# Comparing nanobody variants against 7,8-dihydroneopterin aldolase

The target was 7,8-dihydroneopterin aldolase.

Target sequence: MDTMTLNGMKFYGYHGVFAEENKLGQQFWVDLVLRMDLEKAAQSDDLNESINYAELHALTKKIVEGPPCKLIEALAGRIASSLLQTYTGIHELTVRVTKPNPPFDIHFDGVVVELRRKRDEHGQIVPV

Starting nanobody, numbered sequentially along the chain: QVQLVESGGGMVQPGGSLRLSCAASGFTFSSYSMAWVRRAPGKGPEWVSTILYDSVLTYYADSVKGRFTISRDNAKNTLYLQMNSLKPEDTALYYCARNGGYYSLTSMKGLDYWGQGTQVTVSS

The predicted pose of the binder on its target:
């Protein structure tokens, strides 16, 4: 199935289990992979046959910069649920959330969570 | 059967205000993003505003930003458009529409059901 990918969207948010994270915030990166049918857009050159990248970014931004989650797993889940509920043309969505510089004395290059979700035959958002 | 019934249109002087309402029935209103579209005399339809199913985001055409406010009451199955600082160019038949949600929030492409419209006339 064809895909559309949004790489490296960077936002400032307040997610985390520590009070310092909730008060001071930090950067979060989001990648999206949308599995969708792009044939009609590819043939017609009509934006209305595809999803507007600016809309995807705006919705993701609103969620990441909105009410904080404790876990980036929950943040990724919220992003996935919102996008799949909003755009029925998405068959499957992969959401990747990165916390690149967590405020810990831990020497690694950040934490990444990746979720894959689809809509089942009843319209519920479920793991792939 | 999906039904969308607009009300609240009328005649108003430039600078005035109107509030449009749209009563929805025949579907789970809280599951769908909703839009307002207008058709001015002699012109094709123009997308005006969209609100997500849970009201988290709203979108506006540039021609109405700062003057119009879209809102919804999911408990009452009702969509609203507050129109302030009205101009003669806002004169149009205003439609409530359900967004089927396929690909776009800011175009008419995904609008699968429309009401009959309510007339807004802005003139002295």
């Amino acid at each position: 199935m064809d895909t559309m990918t949004l790489n490296g969207m960077k936002f400032y948010g307040y997610h985390g289990v520590f009070a310092e994270e909730n008060k001071l915030g930090q950067q979060f990166w989001v990648d999206l992979v949308l599995r969708m049918d792009l044939e009609k857009a590819a043939q017609s050159d009509d934006l209305n046959e595809s999803i507007n990248y600016a809309e995807l970014h705006a919705l993701t931004k609103k969620i990441v910069e909105g009410p904080p989650c404790k876990l980036i797993e929950a943040l990724a889940g919220r992003i996935a649920s919102s996008l799949l509920q909003t755009y029925t043309g998405i068959h499957e969505l992969t959401v990747r959330v990165t916390k690149p510089n967590p405020p810990f004395d831990i020497h690694f290059d950040g934490v990444v969570v990746e979720l894959r979700r689809k809509r089942d035959e009843h319209g519920q958002i479920v793991p792939v | 059967q999906v039904q969308l019934v607009e009300s609240g249109g009328g005649m108003v002087q430039p600078g005035g205000s109107l509030r449009l309402s749209c009563a929805a029935s025949g579907f789970t209103f809280s599951s769908y993003s909703m839009a307002w579209v207008r058709r001015a005399p002699g012109k094709g339809p123009e997308w005006v505003s969209t609100i997500l199913y849970d009201s988290v985001l709203t979108y506006y055409a540039d021609s109405v930003k700062g003057r119009f406010t879209i809102s919804r009451d999911n408990a009452k199955n009702t969509l609203y458009l507050q129109m302030n600082s009205l101009k003669p160019e806002d004169t149009a038949l205003y439609y409530c529409a359900r967004n089927g949600g396929y690909y776009s929030l800011t175009s008419m492409k995904g609008l699968d059901y429309w009401g009959q419209g309510t007339q807004v006339t802005v003139s002295s």

All structures and outcomes here were computed rather than measured, so each ranking reflects a predicted interface and not a laboratory test.

## Design 1: T106Q

The T106Q substitution, in the nanobody's CDR3 loop, outperformed the starting sequence in silico and became the current lead. Thr106 had hydrogen-bonded to Glu55, on a target helix, through its backbone and its side chain. Gln106 kept only the side-chain bond, while binder Leu57 gained contact with target Ala58. The longer amide may have reached Glu55 while letting the nanobody settle differently against the helix.

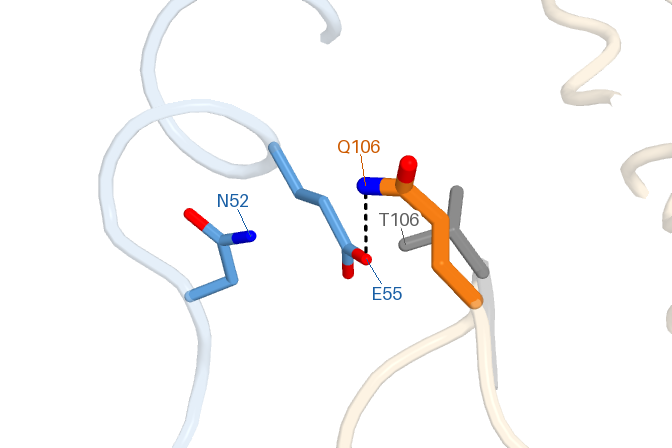
T106Q is shown with the old side chain in gray, the new one in orange, and target residues Asn52 and Glu55 in blue. Each close-up shows one of several predicted models, with close polar atoms joined by dashes; the text counts only contacts that most of the models share.

## Design 2: Q106D

With Q106D at the same position, the design ranked far worse than the current lead. Glutamine had hydrogen-bonded to target Glu55, but the aspartate variant had no reliably predicted binding arrangement. Charge repulsion is a plausible cause, since aspartate would put a negative group, normally unable to donate a hydrogen bond, beside the target's glutamate.

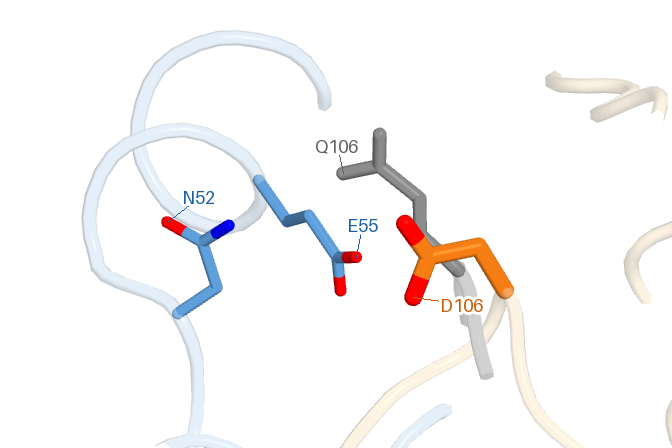
Q106D is shown with target Asn52 and Glu55.

## Design 3: S104Y

Placing tyrosine in CDR3 through S104Y lowered the ranking, so serine stayed. The small hydroxyl of Ser104 had formed a hydrogen bond with target Glu55. Tyrosine carries its hydroxyl at the far end of a rigid ring, which may have been hard to accommodate here. The modelled complex was too uncertain to confirm that.

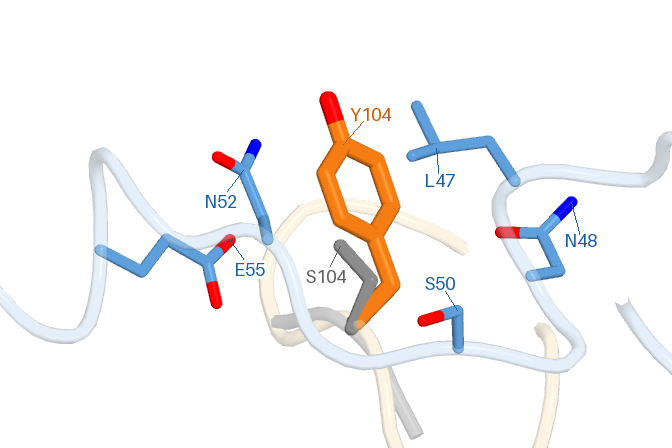
S104Y appears alongside target Leu47, Asn48, Ser50, Asn52 and Glu55.

## Design 4: Y103N and S104M

The neighboring CDR3 substitutions Y103N and S104M together underperformed in silico by a wide margin. In the current lead, Tyr103 rested against target Glu49 and Ser104 bonded to target Glu55. The variant gave up an aromatic surface and the serine hydroxyl, and it could not be placed on the target with confidence. Either loss could have mattered, so neither substitution can be blamed alone.

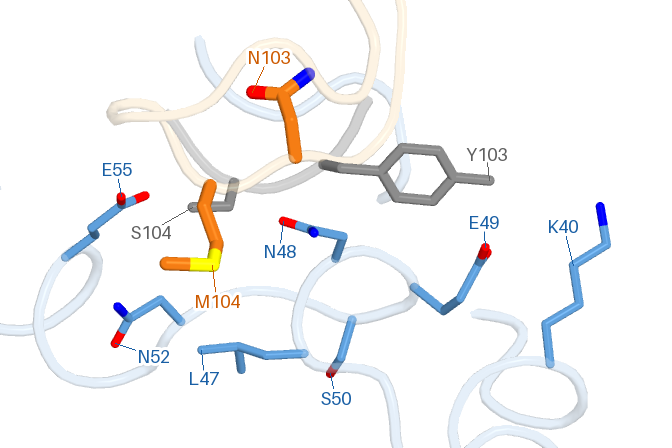
Y103N and S104M are drawn with target Lys40, Leu47, Asn48, Glu49, Ser50, Asn52 and Glu55.

## Design 5: Q106Y

Q106Y was predicted to destabilize the complex severely, and glutamine was retained. The substitution removed the amide that had bonded to target Glu55, and no dependable binding geometry emerged. Tyrosine is neutral, so the repulsion proposed for aspartate would not apply, and its bulk is a likelier problem. The position seemed to prefer a flexible hydrogen-bond donor.

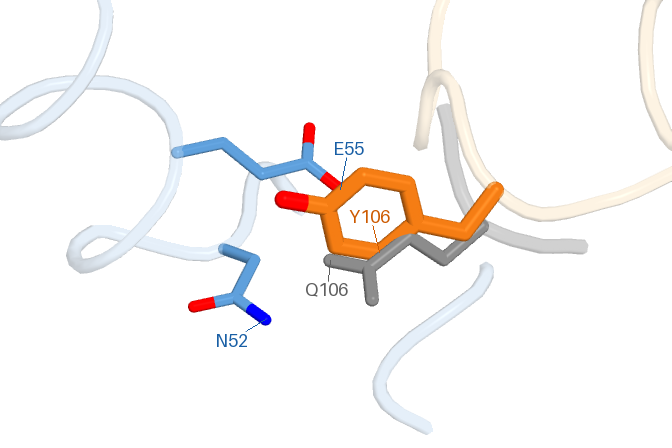
Q106Y is shown beside target Asn52 and Glu55.

## Design 6: S104R

S104R ranked higher and joined T106Q in the current lead. Where Ser104 had bonded to target Glu55, Arg104 hydrogen-bonded to the backbone of target Leu47 and Ser50 and lay against Leu47 and Asn52. Arginine suits such a site because its long, flexible chain can deliver donor groups to exposed backbone carbonyls.

Next door, binder Tyr103 gained a hydrogen bond to the target's Asp37 backbone and contacts with Ile51 and Gly89. These additions apparently outweighed the losses at target Glu55, which included its bond with binder Gln106.

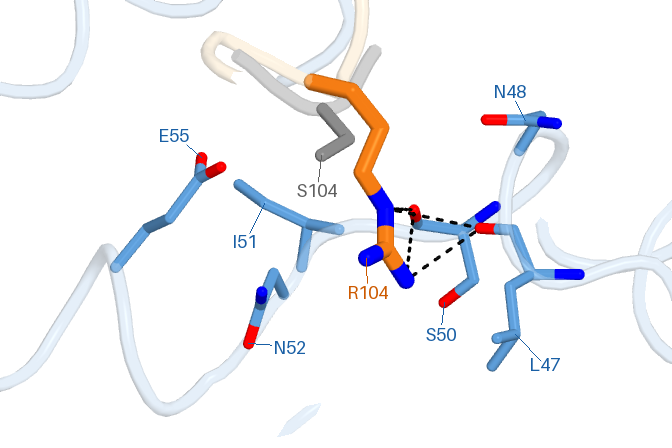
S104R is drawn among target Leu47, Asn48, Ser50, Ile51, Asn52 and Glu55.

## Design 7: Y102F

Removing a hydroxyl from CDR3 with Y102F gave a design that ranked worse than the current lead. Tyr102 had packed against Gly89 in a target loop and formed a hydrogen bond with it, backbone to backbone. Phe102 only grazed target Tyr87, Thr88 and Gly89. The lost bond did not involve the hydroxyl, which suggests that the side chain helped position the backbone. Binder Gln106 regained hydrogen bonding to target Glu55, but that did not compensate.

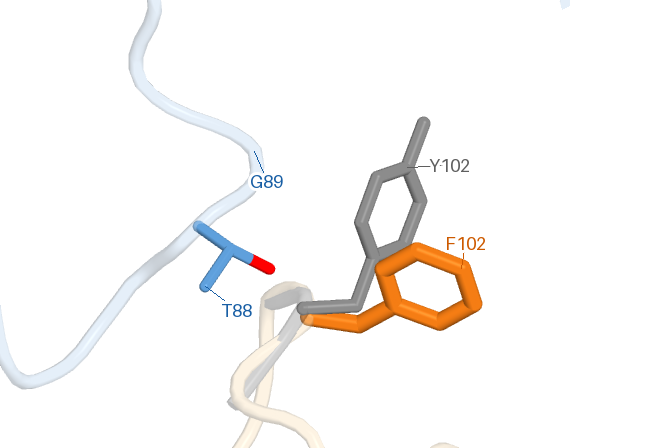
Y102F appears with target Thr88 and Gly89.

## Design 8: Y53L

In CDR2, Y53L underperformed the current lead in silico. Tyr53 had leaned on target Gln85, and Leu53 kept that contact while also reaching Thr86. Elsewhere, binder Tyr102 gained packing against target Thr88, and binder Gln106 and Ser107 bonded to target Glu55 and Asn48, respectively.

However, the backbone of Ser31 in CDR1 lost its hydrogen bond to target Gln85. That bond or the broad tyrosine ring may have mattered more than the gains, though the contacts alone do not explain the result.

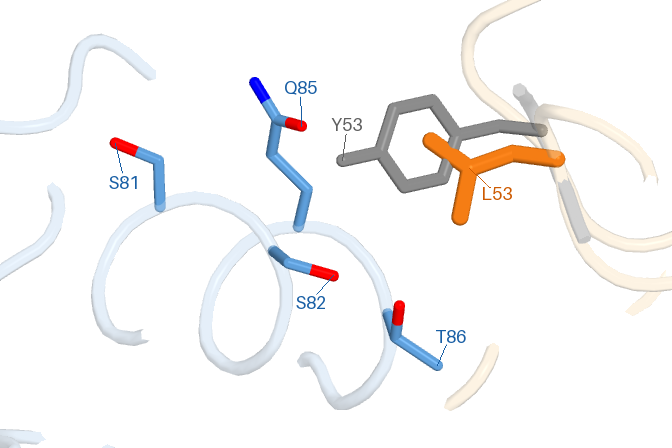
Y53L is shown with target Ser81, Ser82, Gln85 and Thr86.

## Design 9: Y53Q

A polar replacement at the same site, Y53Q, also ranked lower, leaving tyrosine in place. Gln53 formed a hydrogen bond to target Thr86 instead of packing against Gln85. Since neither leucine nor glutamine matched tyrosine, a flat aromatic face probably suited this part of the target helix. An exposed hydrogen bond often adds little because it replaces similar bonds to water.

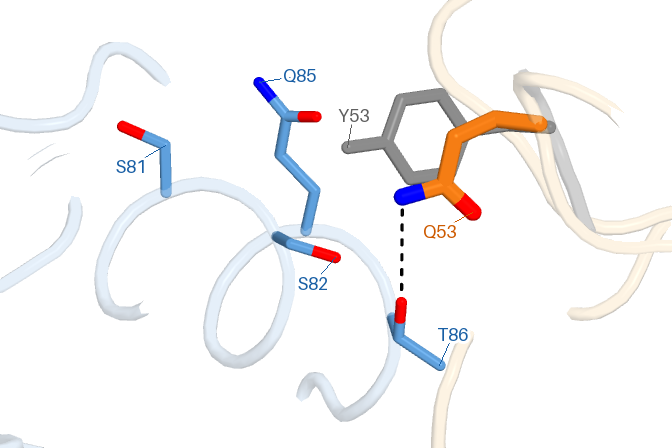
Y53Q is drawn beside target Ser81, Ser82, Gln85 and Thr86.

## Design 10: L105F

The CDR3 substitution L105F ranked far below the current lead. Leu105 had nestled against target Glu55, Thr86 and Tyr87 while its backbone bonded to Glu55, bridging separate stretches of the target chain. With phenylalanine, the prediction gave no trustworthy placement of the nanobody. Both residues are hydrophobic, so the likely difficulty was fitting a larger, rigid ring into the space that leucine had occupied.

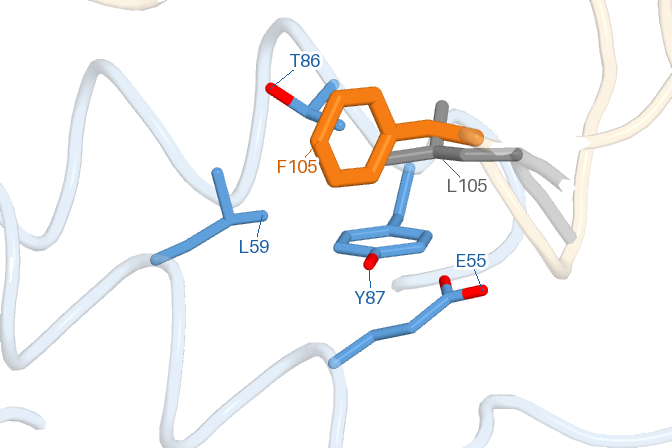
L105F is shown among target Glu55, Leu59, Thr86 and Tyr87.

## Design 11: R104N

Shortening the side chain through R104N was predicted to destabilize the complex, so arginine was kept. Asn104 hydrogen-bonded to target Asn48 but lost arginine's bonds to the Leu47 and Ser50 backbone and its packing against Leu47 and Asn52. Binder Tyr59 and Gln106 gained contacts with target Glu55 without making up the difference. Asparagine can donate hydrogen bonds too, but it probably lacked the reach.

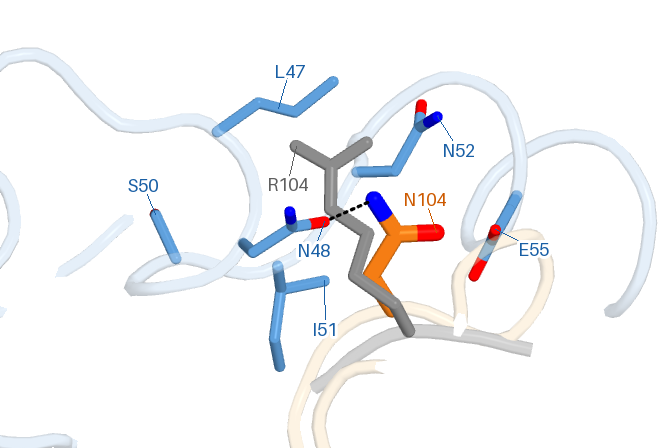
R104N appears with target Leu47, Asn48, Ser50, Ile51, Asn52 and Glu55.

## Design 12: L57I

Exchanging a CDR2 leucine for its isomer, L57I, made the design rank far worse. Leu57 had lain against Leu59 and Lys62 on a target helix, whereas the isoleucine complex was too uncertain for its contacts to be read. Isoleucine branches closer to the backbone, which might have disturbed the packing or the loop's shape. The size of the drop remained unexplained.

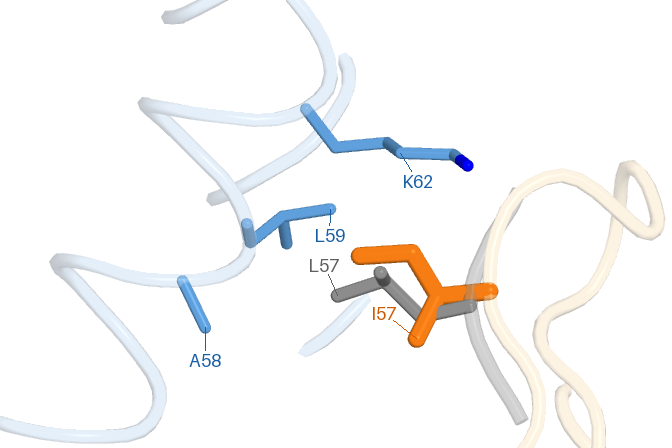
L57I is drawn with target Ala58, Leu59 and Lys62.

## Design 13: V56L and G100L

Combining V56L in CDR2 with G100L in CDR3 was predicted to stabilize the complex greatly, and both were carried into the current lead. Val56 had touched target Lys62, and the longer Leu56 extended that contact to the hydrophobic Leu59 and Ile63. Leu100 preserved glycine's backbone hydrogen bond to target Thr88, added one to that residue's backbone, and packed against it.

Binder Gln106 also gained hydrogen bonds and packing with target Glu55. In exchange, binder Gly101 lost its bonds to target Thr88, and binder Tyr103 lost contact with target Ile51. Greater hydrophobic burial and a less flexible CDR3 could each have helped, but neither substitution was tested alone.

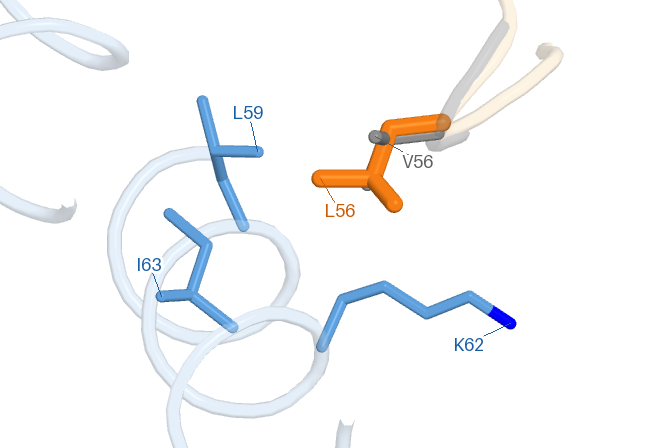
V56L is shown with target Leu59, Lys62 and Ile63.

## Design 14: R104V

Against the updated lead, R104V ranked lower and was not kept. Val104 only packed against target Asn48, giving up arginine's interactions with Leu47, Ser50 and Asn52, although binder Tyr103 recovered contact with target Ile51. A short, nonpolar side chain cannot hydrogen-bond to the target backbone, which fits the idea that this position benefited from both length and donor groups.

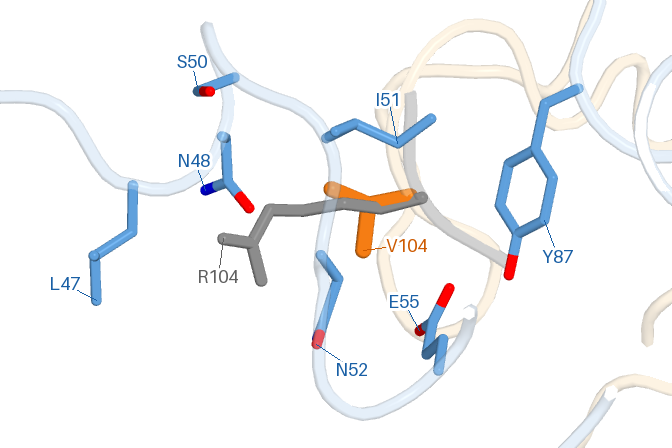
R104V is drawn among target Leu47, Asn48, Ser50, Ile51, Asn52, Glu55 and Tyr87.

## Design 15: L105M

The design carrying L105M underperformed the current lead in silico. Met105 retained leucine's backbone bond to target Glu55 and its contacts with Thr86 and Tyr87, but no longer packed against Glu55. Binder Tyr102 also lost its packing with target Gly89, while binder Tyr103 gained contact with target Ile51. Taken with the phenylalanine result, this suggests that leucine's compact, branched shape mattered beyond its hydrophobicity.

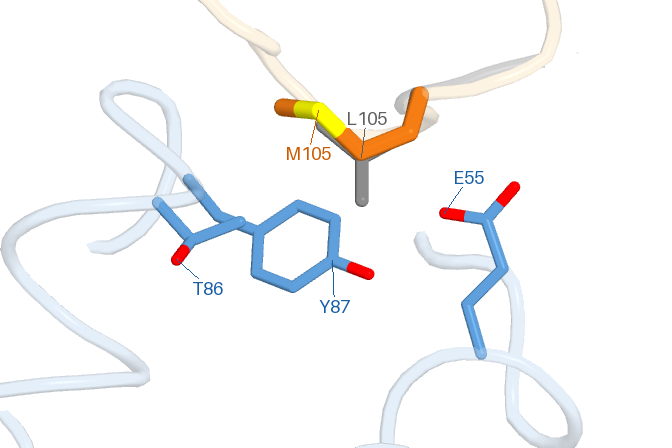
L105M appears beside target Glu55, Thr86 and Tyr87.

## The resulting nanobody

Design 13 was the best overall. It carried V56L, G100L, S104R and T106Q, ranked far higher than the starting nanobody, and had a confidently predicted interface.

Final sequence: QVQLVESGGGMVQPGGSLRLSCAASGFTFSSYSMAWVRRAPGKGPEWVSTILYDSLLTYYADSVKGRFTISRDNAKNTLYLQMNSLKPEDTALYYCARNLGYYRLQSMKGLDYWGQGTQVTVSS

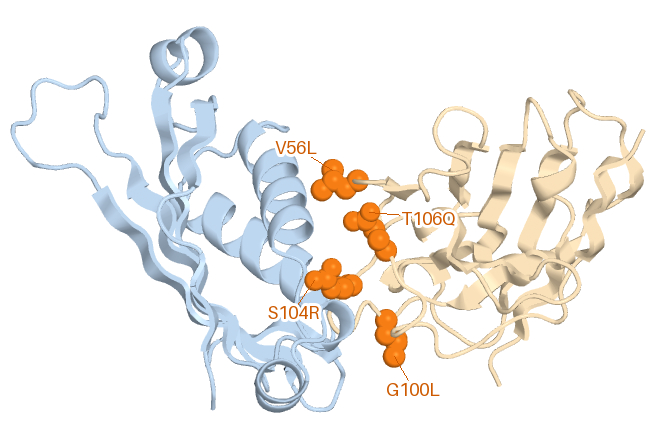
The whole final complex is shown with the target in pale blue, the nanobody in pale orange, and the side chains that differ from the start as orange spheres.

## What this target wants from a binder

The predictions favored a CDR3 that combined close packing with hydrogen bonds to the target backbone. Binder position 104 did best with a long, flexible donor, arginine, reaching target Leu47 and Ser50. Around target Glu55, the preferred binder residues were a branched leucine at 105 and a neutral glutamine at 106. Binder Tyr102 and Tyr103 met the target loop at Gly89, with Tyr103 also reaching Met36, Asp37, Glu49 and Ser50.

In CDR2, the models preferred an aromatic Tyr53 against target Gln85, and Leu57 against target Leu59 and Lys62. Leucines at binder positions 56 and 100 were favored as a pair, contacting the target's Leu59 to Ile63 stretch and Thr88, respectively.

The predictions argued against an acidic or bulky aromatic residue at binder position 106, and against short side chains or tyrosine at 104. Even conservative substitutions such as L57I, Y102F and L105M ranked worse, so at these positions similar chemistry seemed insufficient without the same fit.